A tyrosine projects from a helix of the target, a NAC domain-containing protein from Brassicaceae, offering both a ring to lean on and a hydroxyl for hydrogen bonding. Hydrophobic side chains surround it, and polar loops lie nearby.

The target sequence is: MMKSRRDQSIEDAIVANYLKMMIDNVIVWPRHFLRSQDVYCKNPWTLFVTRDPMVLQAGGYFFVNRSVNSGKTDGCEYGCWRIIGRDKVIKSVTTGKILGLKKVYKFCKTEEPRSFIKFVEMEKRRARDKRIWAMEEYRFASAWKQDYVICKIRLLDPQPFEYMLSHHIRGYYK

The starting binder, a 71-residue helical minibinder, is: MTPFERLVRELKKANPGKSSEEIALDLARLFERAADSKDPRAILDLIHRLIRRGSSVEDIEDEVDRAARRQ

Predicted structure:
Amino acid sequence: MMKSRRDQSIEDAIVANYLKMMIDNVIVWPRHFLRSQDVYCKNPWTLFVTRDPMVLQAGGYFFVNRSVNSGKTDGCEYGCWRIIGRDKVIKSVTTGKILGLKKVYKFCKTEEPRSFIKFVEMEKRRARDKRIWAMEEYRFASAWKQDYVICKIRLLDPQPFEYMLSHHIRGYYK
Amino acid sequence: MTPFERLVRELKKANPGKSSEEIALDLARLFERAADSKDPRAILDLIHRLIRRGSSVEDIEDEVDRAARRQ
Repeated sequence: MMKSRRDQSIEDAIVANYLKMMIDNVIVWPRHFLRSQDVYCKNPWTLFVTRDPMVLQAGGYFFVNRSVNSGKTDGCEYGCWRIIGRDKVIKSVTTGKILGLKKVYKFCKTEEPRSFIKFVEMEKRRARDKRIWAMEEYRFASAWKQDYVICKIRLLDPQPFEYMLSHHIRGYYK
Repeated sequence: MTPFERLVRELKKANPGKSSEEIALDLARLFERAADSKDPRAILDLIHRLIRRGSSVEDIEDEVDRAARRQ
């Protein structure tokens, strides 16, 4: 489901405030809402027990301590998360003050066929499955020594991915 | 459906005259109120309980304000 630019900003603010409360050790997470799990060292498809497209498109939220993870440059066994665009500033819905920052990542598989023959096979696979693992990483601005983040991870078709990305970067497609 | 979309849907049931965007904005304000309170855990738990109970936004805001003032 595609969201308006305003709806995305509202959700971003909710997540940032939830993160603040998590960092302050003042909330107990409902299990259906957020899972404590390191996501940077795992292939994203292993984070979900189902392959139901609706569940994967809705995705999951993860509370992560980045300080124990050199993560995004080394990635995991089958690829790495690559940052796309610049940080988006998350603002309070009541005051407009900065709450935090959001980054968008795309999971890029490491197997790049540089050889002649494997290129054809890879193009056939790309034609069959164009879905993209995306991560939105939320960081609270005033916790500069705190490396805890919330990561929203989803498997998106190309159109929803491009839509999400356009609202993140700067609204080229208003 | 995401957890946030579920909360919006639940809150919208008790507030049929409001759009999903208005409900989402109300929810964002409630979460900010919790995050800024002296005991955010108590306020957040109260919000979740009242949403589950089917309370209107106005009732939730009133209860949250009373609880926050007692802190």

Every structure and outcome here is a computed prediction, with no laboratory measurement behind it.

The tyrosine is the target's Y18, which initially meets F31, L44 and H48 of the binder. The binder's second helix lies along the target's I10 and I14 and the loop from S92 to T94. Each design applies one or two swaps to the best binder so far, the incumbent, and is compared with it.

The first swap, T to S at position 2, is thought to leave the binder about as able to bind. This loop residue loses a methyl group and trades contact with the target's A58 for Y61, while the binder's F4 trades E11 for Y18. The exchanges seem to balance, and the starting binder stays the incumbent.

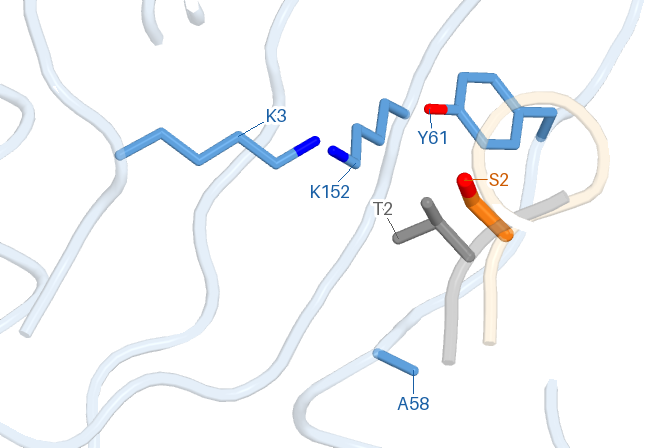
T to S at position 2 near the target's A58 and Y61, with the old side chain gray, the new one orange and target residues blue. Throughout, dashed lines are the polar contacts of just the one model drawn; the discussion ignores those that don't recur across predictions.

On this prediction, R to S at position 70 would make binding no different. Neither side chain, near the end of the fourth helix, keeps any hold on the target, so losing the charge probably matters little. The swap is not kept.

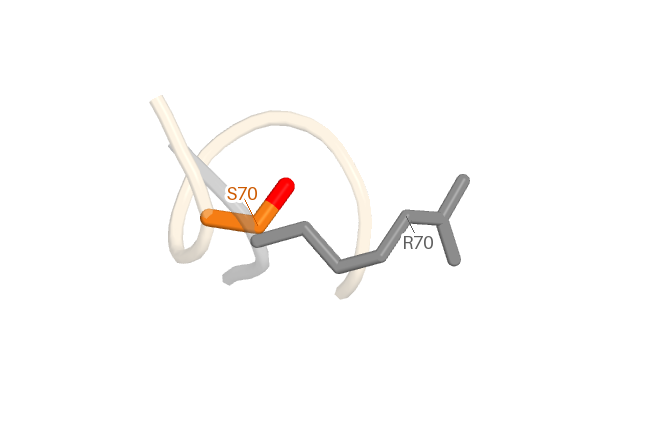
R to S at position 70, with no target residue close enough to draw.

Introduced together, A to F at position 24 and E to I at position 32 give a severely compromised predicted affinity. In the incumbent's second helix, A24 sits against the target's I10, and E32 hydrogen-bonds to S92 and T94. The variant has no reliable docked position. A ring might crowd I10, and isoleucine cannot supply those hydrogen bonds, but the pair does not tell us which swap is responsible. Both are dropped.

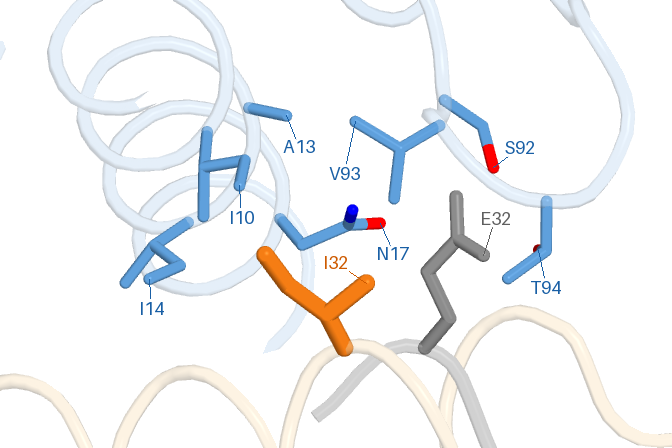
E to I at position 32, with the target's N17, S92, V93 and T94.

Combining T to S at position 2 with L to D at position 7 is thought to leave the binder better able to bind. S2 leaves the target's A58 and only grazes Y61, and the binder's F4 gains Y18. Position 7, in the first helix, has no lasting target contact before or after. Since the serine alone changed little, the aspartate or the combination presumably matters, though the contacts do not show how. This design becomes the incumbent, carrying both swaps.

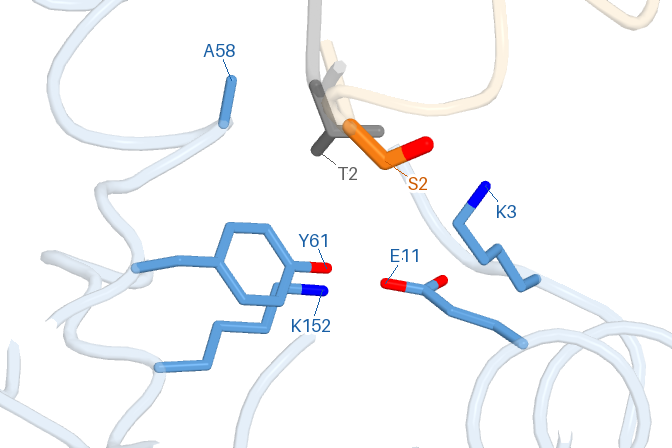
T to S at position 2, with the target's E11, A58 and Y61.

Swapping E to T at position 32 would, on this prediction, make binding much weaker. The glutamate rests against the target's N17 and S92 and hydrogen-bonds to S92 and T94; with threonine, the binder cannot be placed with confidence. Threonine is polar, but it is uncharged and probably too short to serve both loop hydroxyls. E32 stays.

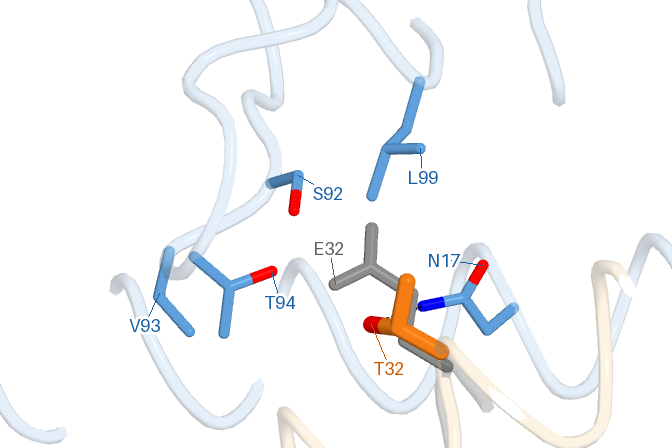
E to T at position 32, with the target's N17, S92 and T94.

Introduced into the second helix, A to R at position 34 sharply lowers the expected affinity. The alanine only brushes the target's M21, and the arginine variant yields no dependable complex. A long, charged side chain may not fit here, since light contact need not mean spare room. The incumbent stands.

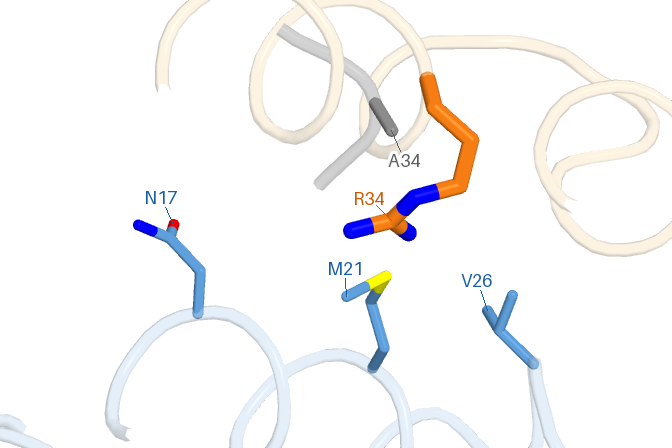
A to R at position 34, with the target's N17, M21 and V26.

The variant with E to T at position 21 is predicted to bind the target better. The second-helix glutamate forms a salt bridge with the target's R6, but also sits near the like charge of the target's D7. Threonine touches both and hydrogen-bonds to that aspartate. Elsewhere, the binder's S2 settles onto Y61 and F4 loses Y18. Relief of the repulsion plausibly outweighs the lost salt bridge, and this design becomes the incumbent.

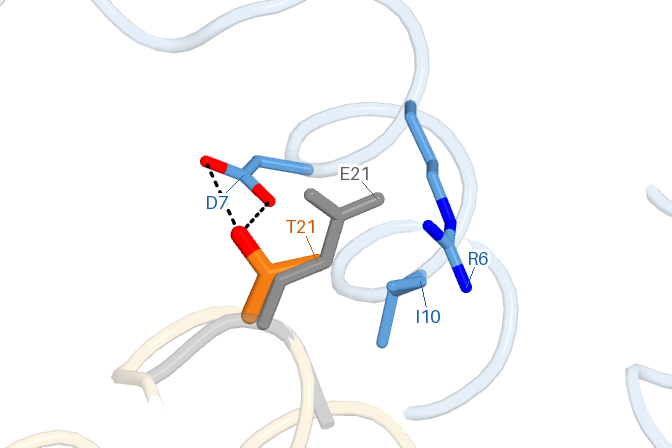
E to T at position 21, with the target's R6, D7 and I10.

On this prediction, E to F at position 32 would make binding far weaker. The incumbent's glutamate hydrogen-bonds to the target's S92, T94 and the backbone of V93. A phenyl ring adds bulk and can replace none of these bonds, which may be why no convincing binding arrangement emerges. The swap is discarded.

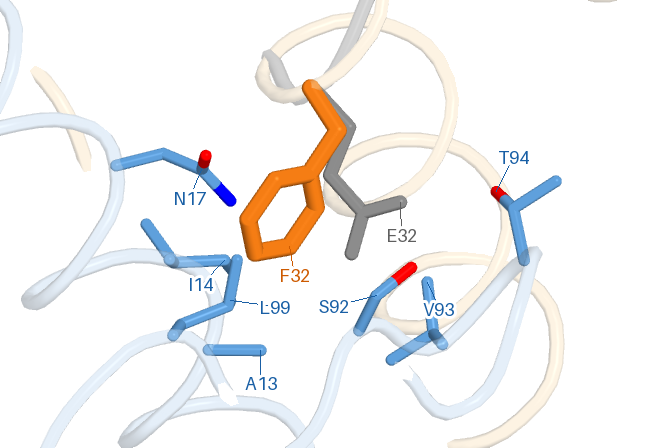
E to F at position 32, laid onto the earlier design's pose, with the target's N17, S92, V93 and T94.

Introducing T to N at position 21 roughly conserves the computed affinity. Asparagine only skims the target's R6, D7 and I10, without threonine's hydrogen bond, and the binder's F4 loses V15. This suggests that the earlier gain owes more to removing a negative charge than to making that bond. T21 stays.

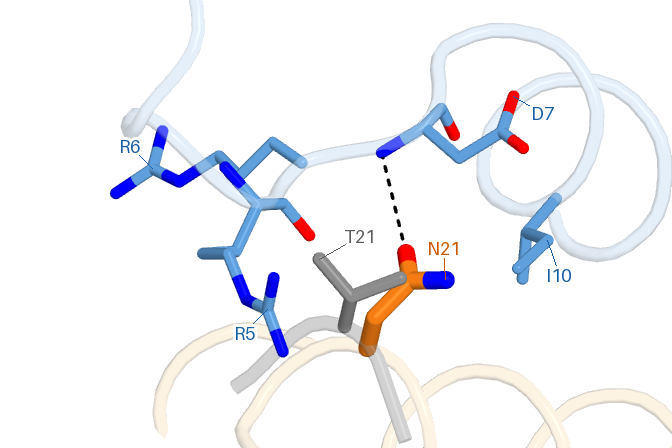
T to N at position 21, with the target's R6, D7 and I10.

The variant with E to D at position 32 is thought to be far less able to bind. Aspartate still hydrogen-bonds to the target's S92 and T94, and adds a bond to N17. However, it loses the V93 backbone bond and the packing against N17 and S92, while the binder's A35 comes off M21. The charge is unchanged, so length seems to matter: a shorter side chain may reach the loop only by shifting the helix. E32 is retained.

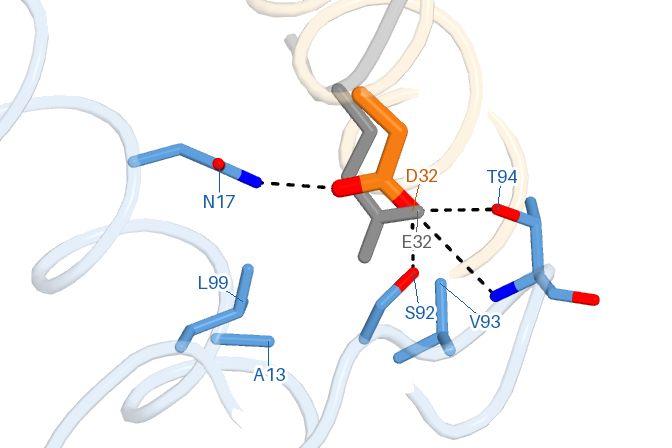
E to D at position 32, with the target's N17, S92, V93 and T94.

Swapping F to V at position 31 is predicted to make binding much stronger. Phenylalanine touches the target's I14 and Y18, whereas valine touches only Y18. Along the same helix, however, the binder's A24 now meets I10 and L27 meets I14. The smaller side chain may let the helix seat more snugly. E32 gives up its packing on S92 and its V93 backbone bond, so neither appears essential. This design becomes the incumbent.

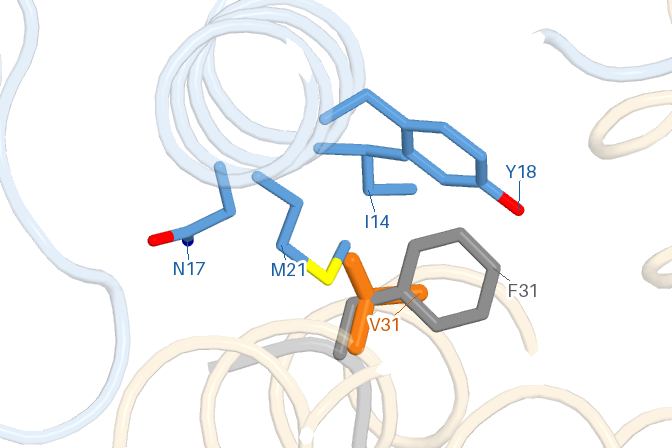
F to V at position 31, with the target's I14, N17, Y18 and M21.

Introduced into a binder loop, N to T at position 15 leaves the modelled affinity about the same. Neither polar side chain makes steady contact with the target, and the swap is not adopted.

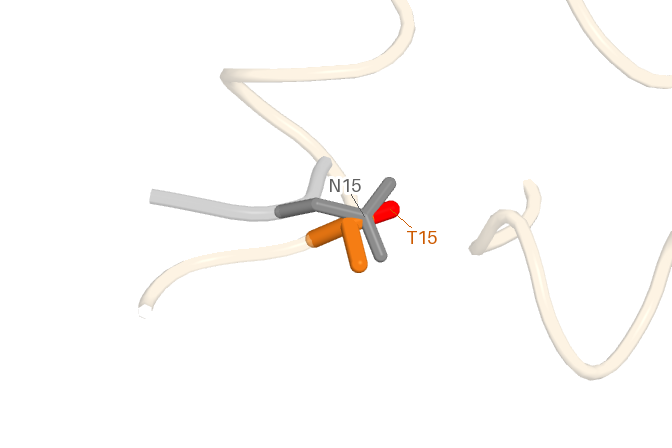
N to T at position 15, with no target residue within drawing range.

The variant with L to V at position 44 is thought to bind about as well as the incumbent. From the third helix, leucine reaches the target's M21 and I27; valine keeps only M21. Elsewhere, the binder's E5 gains a salt bridge to K3. This hydrophobic patch apparently tolerates a smaller side chain, but L44 stays.

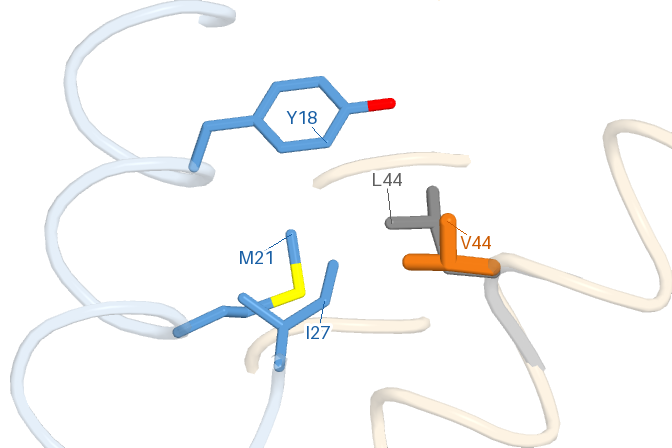
L to V at position 44, with the target's Y18, M21 and I27.

On this prediction, R to K at position 29 together with D to A at position 62 would make little difference to binding. Lysine lies against the target's T94 as arginine does, though the binder's A24 loses I10. Position 62, in the fourth helix, has no steady target contact either way. Neither swap is carried forward.

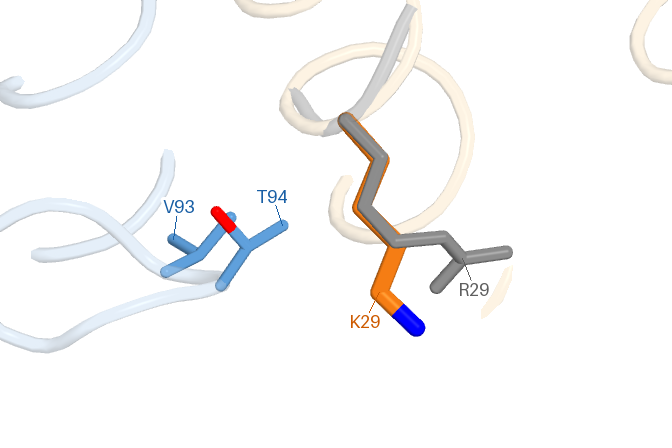
R to K at position 29, with the target's V93 and T94.

Introduced into the first helix, R to A at position 9 gives an essentially conserved predicted affinity. Neither residue engages the target consistently, so the long, charged side chain seems dispensable. The incumbent is unchanged.

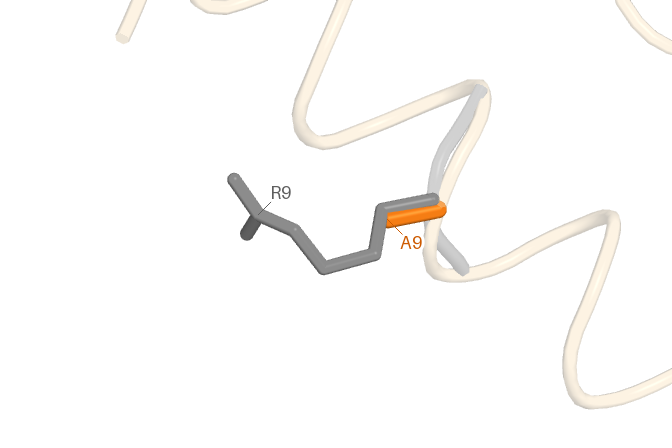
R to A at position 9, with no target residue near enough to show.

The variant with D to N at position 36 is expected to be about as able to bind. Both second-helix side chains only graze the target's K20. Any attraction between aspartate and lysine is presumably too small to miss, and D36 stays.

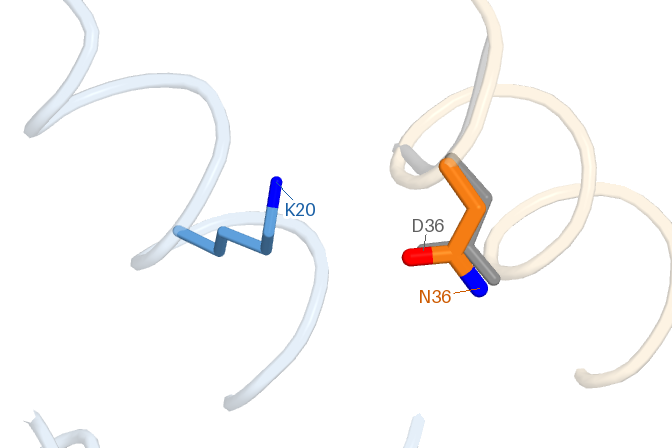
D to N at position 36, with the target's K20.

On its own, R to K at position 29 would make predicted binding no different. Contact with the target's T94 again survives, and the binder's A24 again loses I10. Either long, basic side chain seems adequate, and R29 stays.

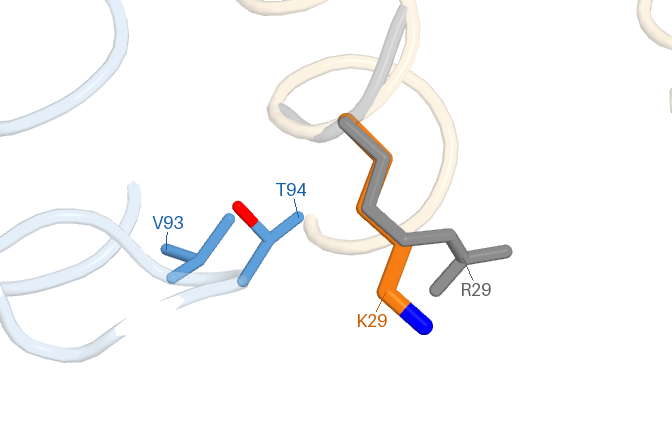
R to K at position 29, with the target's V93 and T94.

The best design overall carries T to S at position 2, L to D at position 7, E to T at position 21 and F to V at position 31. Its interface is confidently modelled, and it is predicted to bind far better than the starting binder.

Its sequence is: MSPFERDVRELKKANPGKSSTEIALDLARLVERAADSKDPRAILDLIHRLIRRGSSVEDIEDEVDRAARRQ

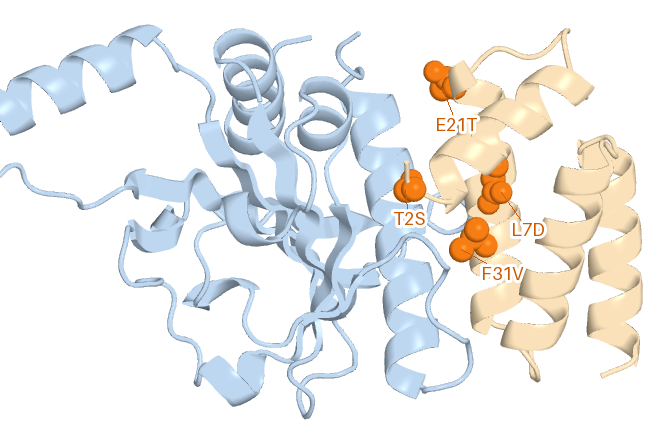
The final complex, with the target pale blue, the binder pale orange and the side chains that differ from the start as orange spheres.

The predictions favor a binder whose second helix lays hydrophobic side chains at positions 24, 25, 27 and 28 across the target's I10, I14 and V93, with compact valine preferred to phenylalanine at position 31 beside Y18. They strongly favor glutamate at position 32, bonding to the target's S92 and T94, and a neutral polar residue at position 21, facing the target's R6 and D7. Leucine or valine at position 44 serves against M21. The binder's F4, A35, P40 and H48 extend the interface, though their importance is untested. The choices to avoid, on these predictions, are a shorter or aromatic side chain at position 32, arginine in place of alanine at position 34, and a negative charge beside the target's D7.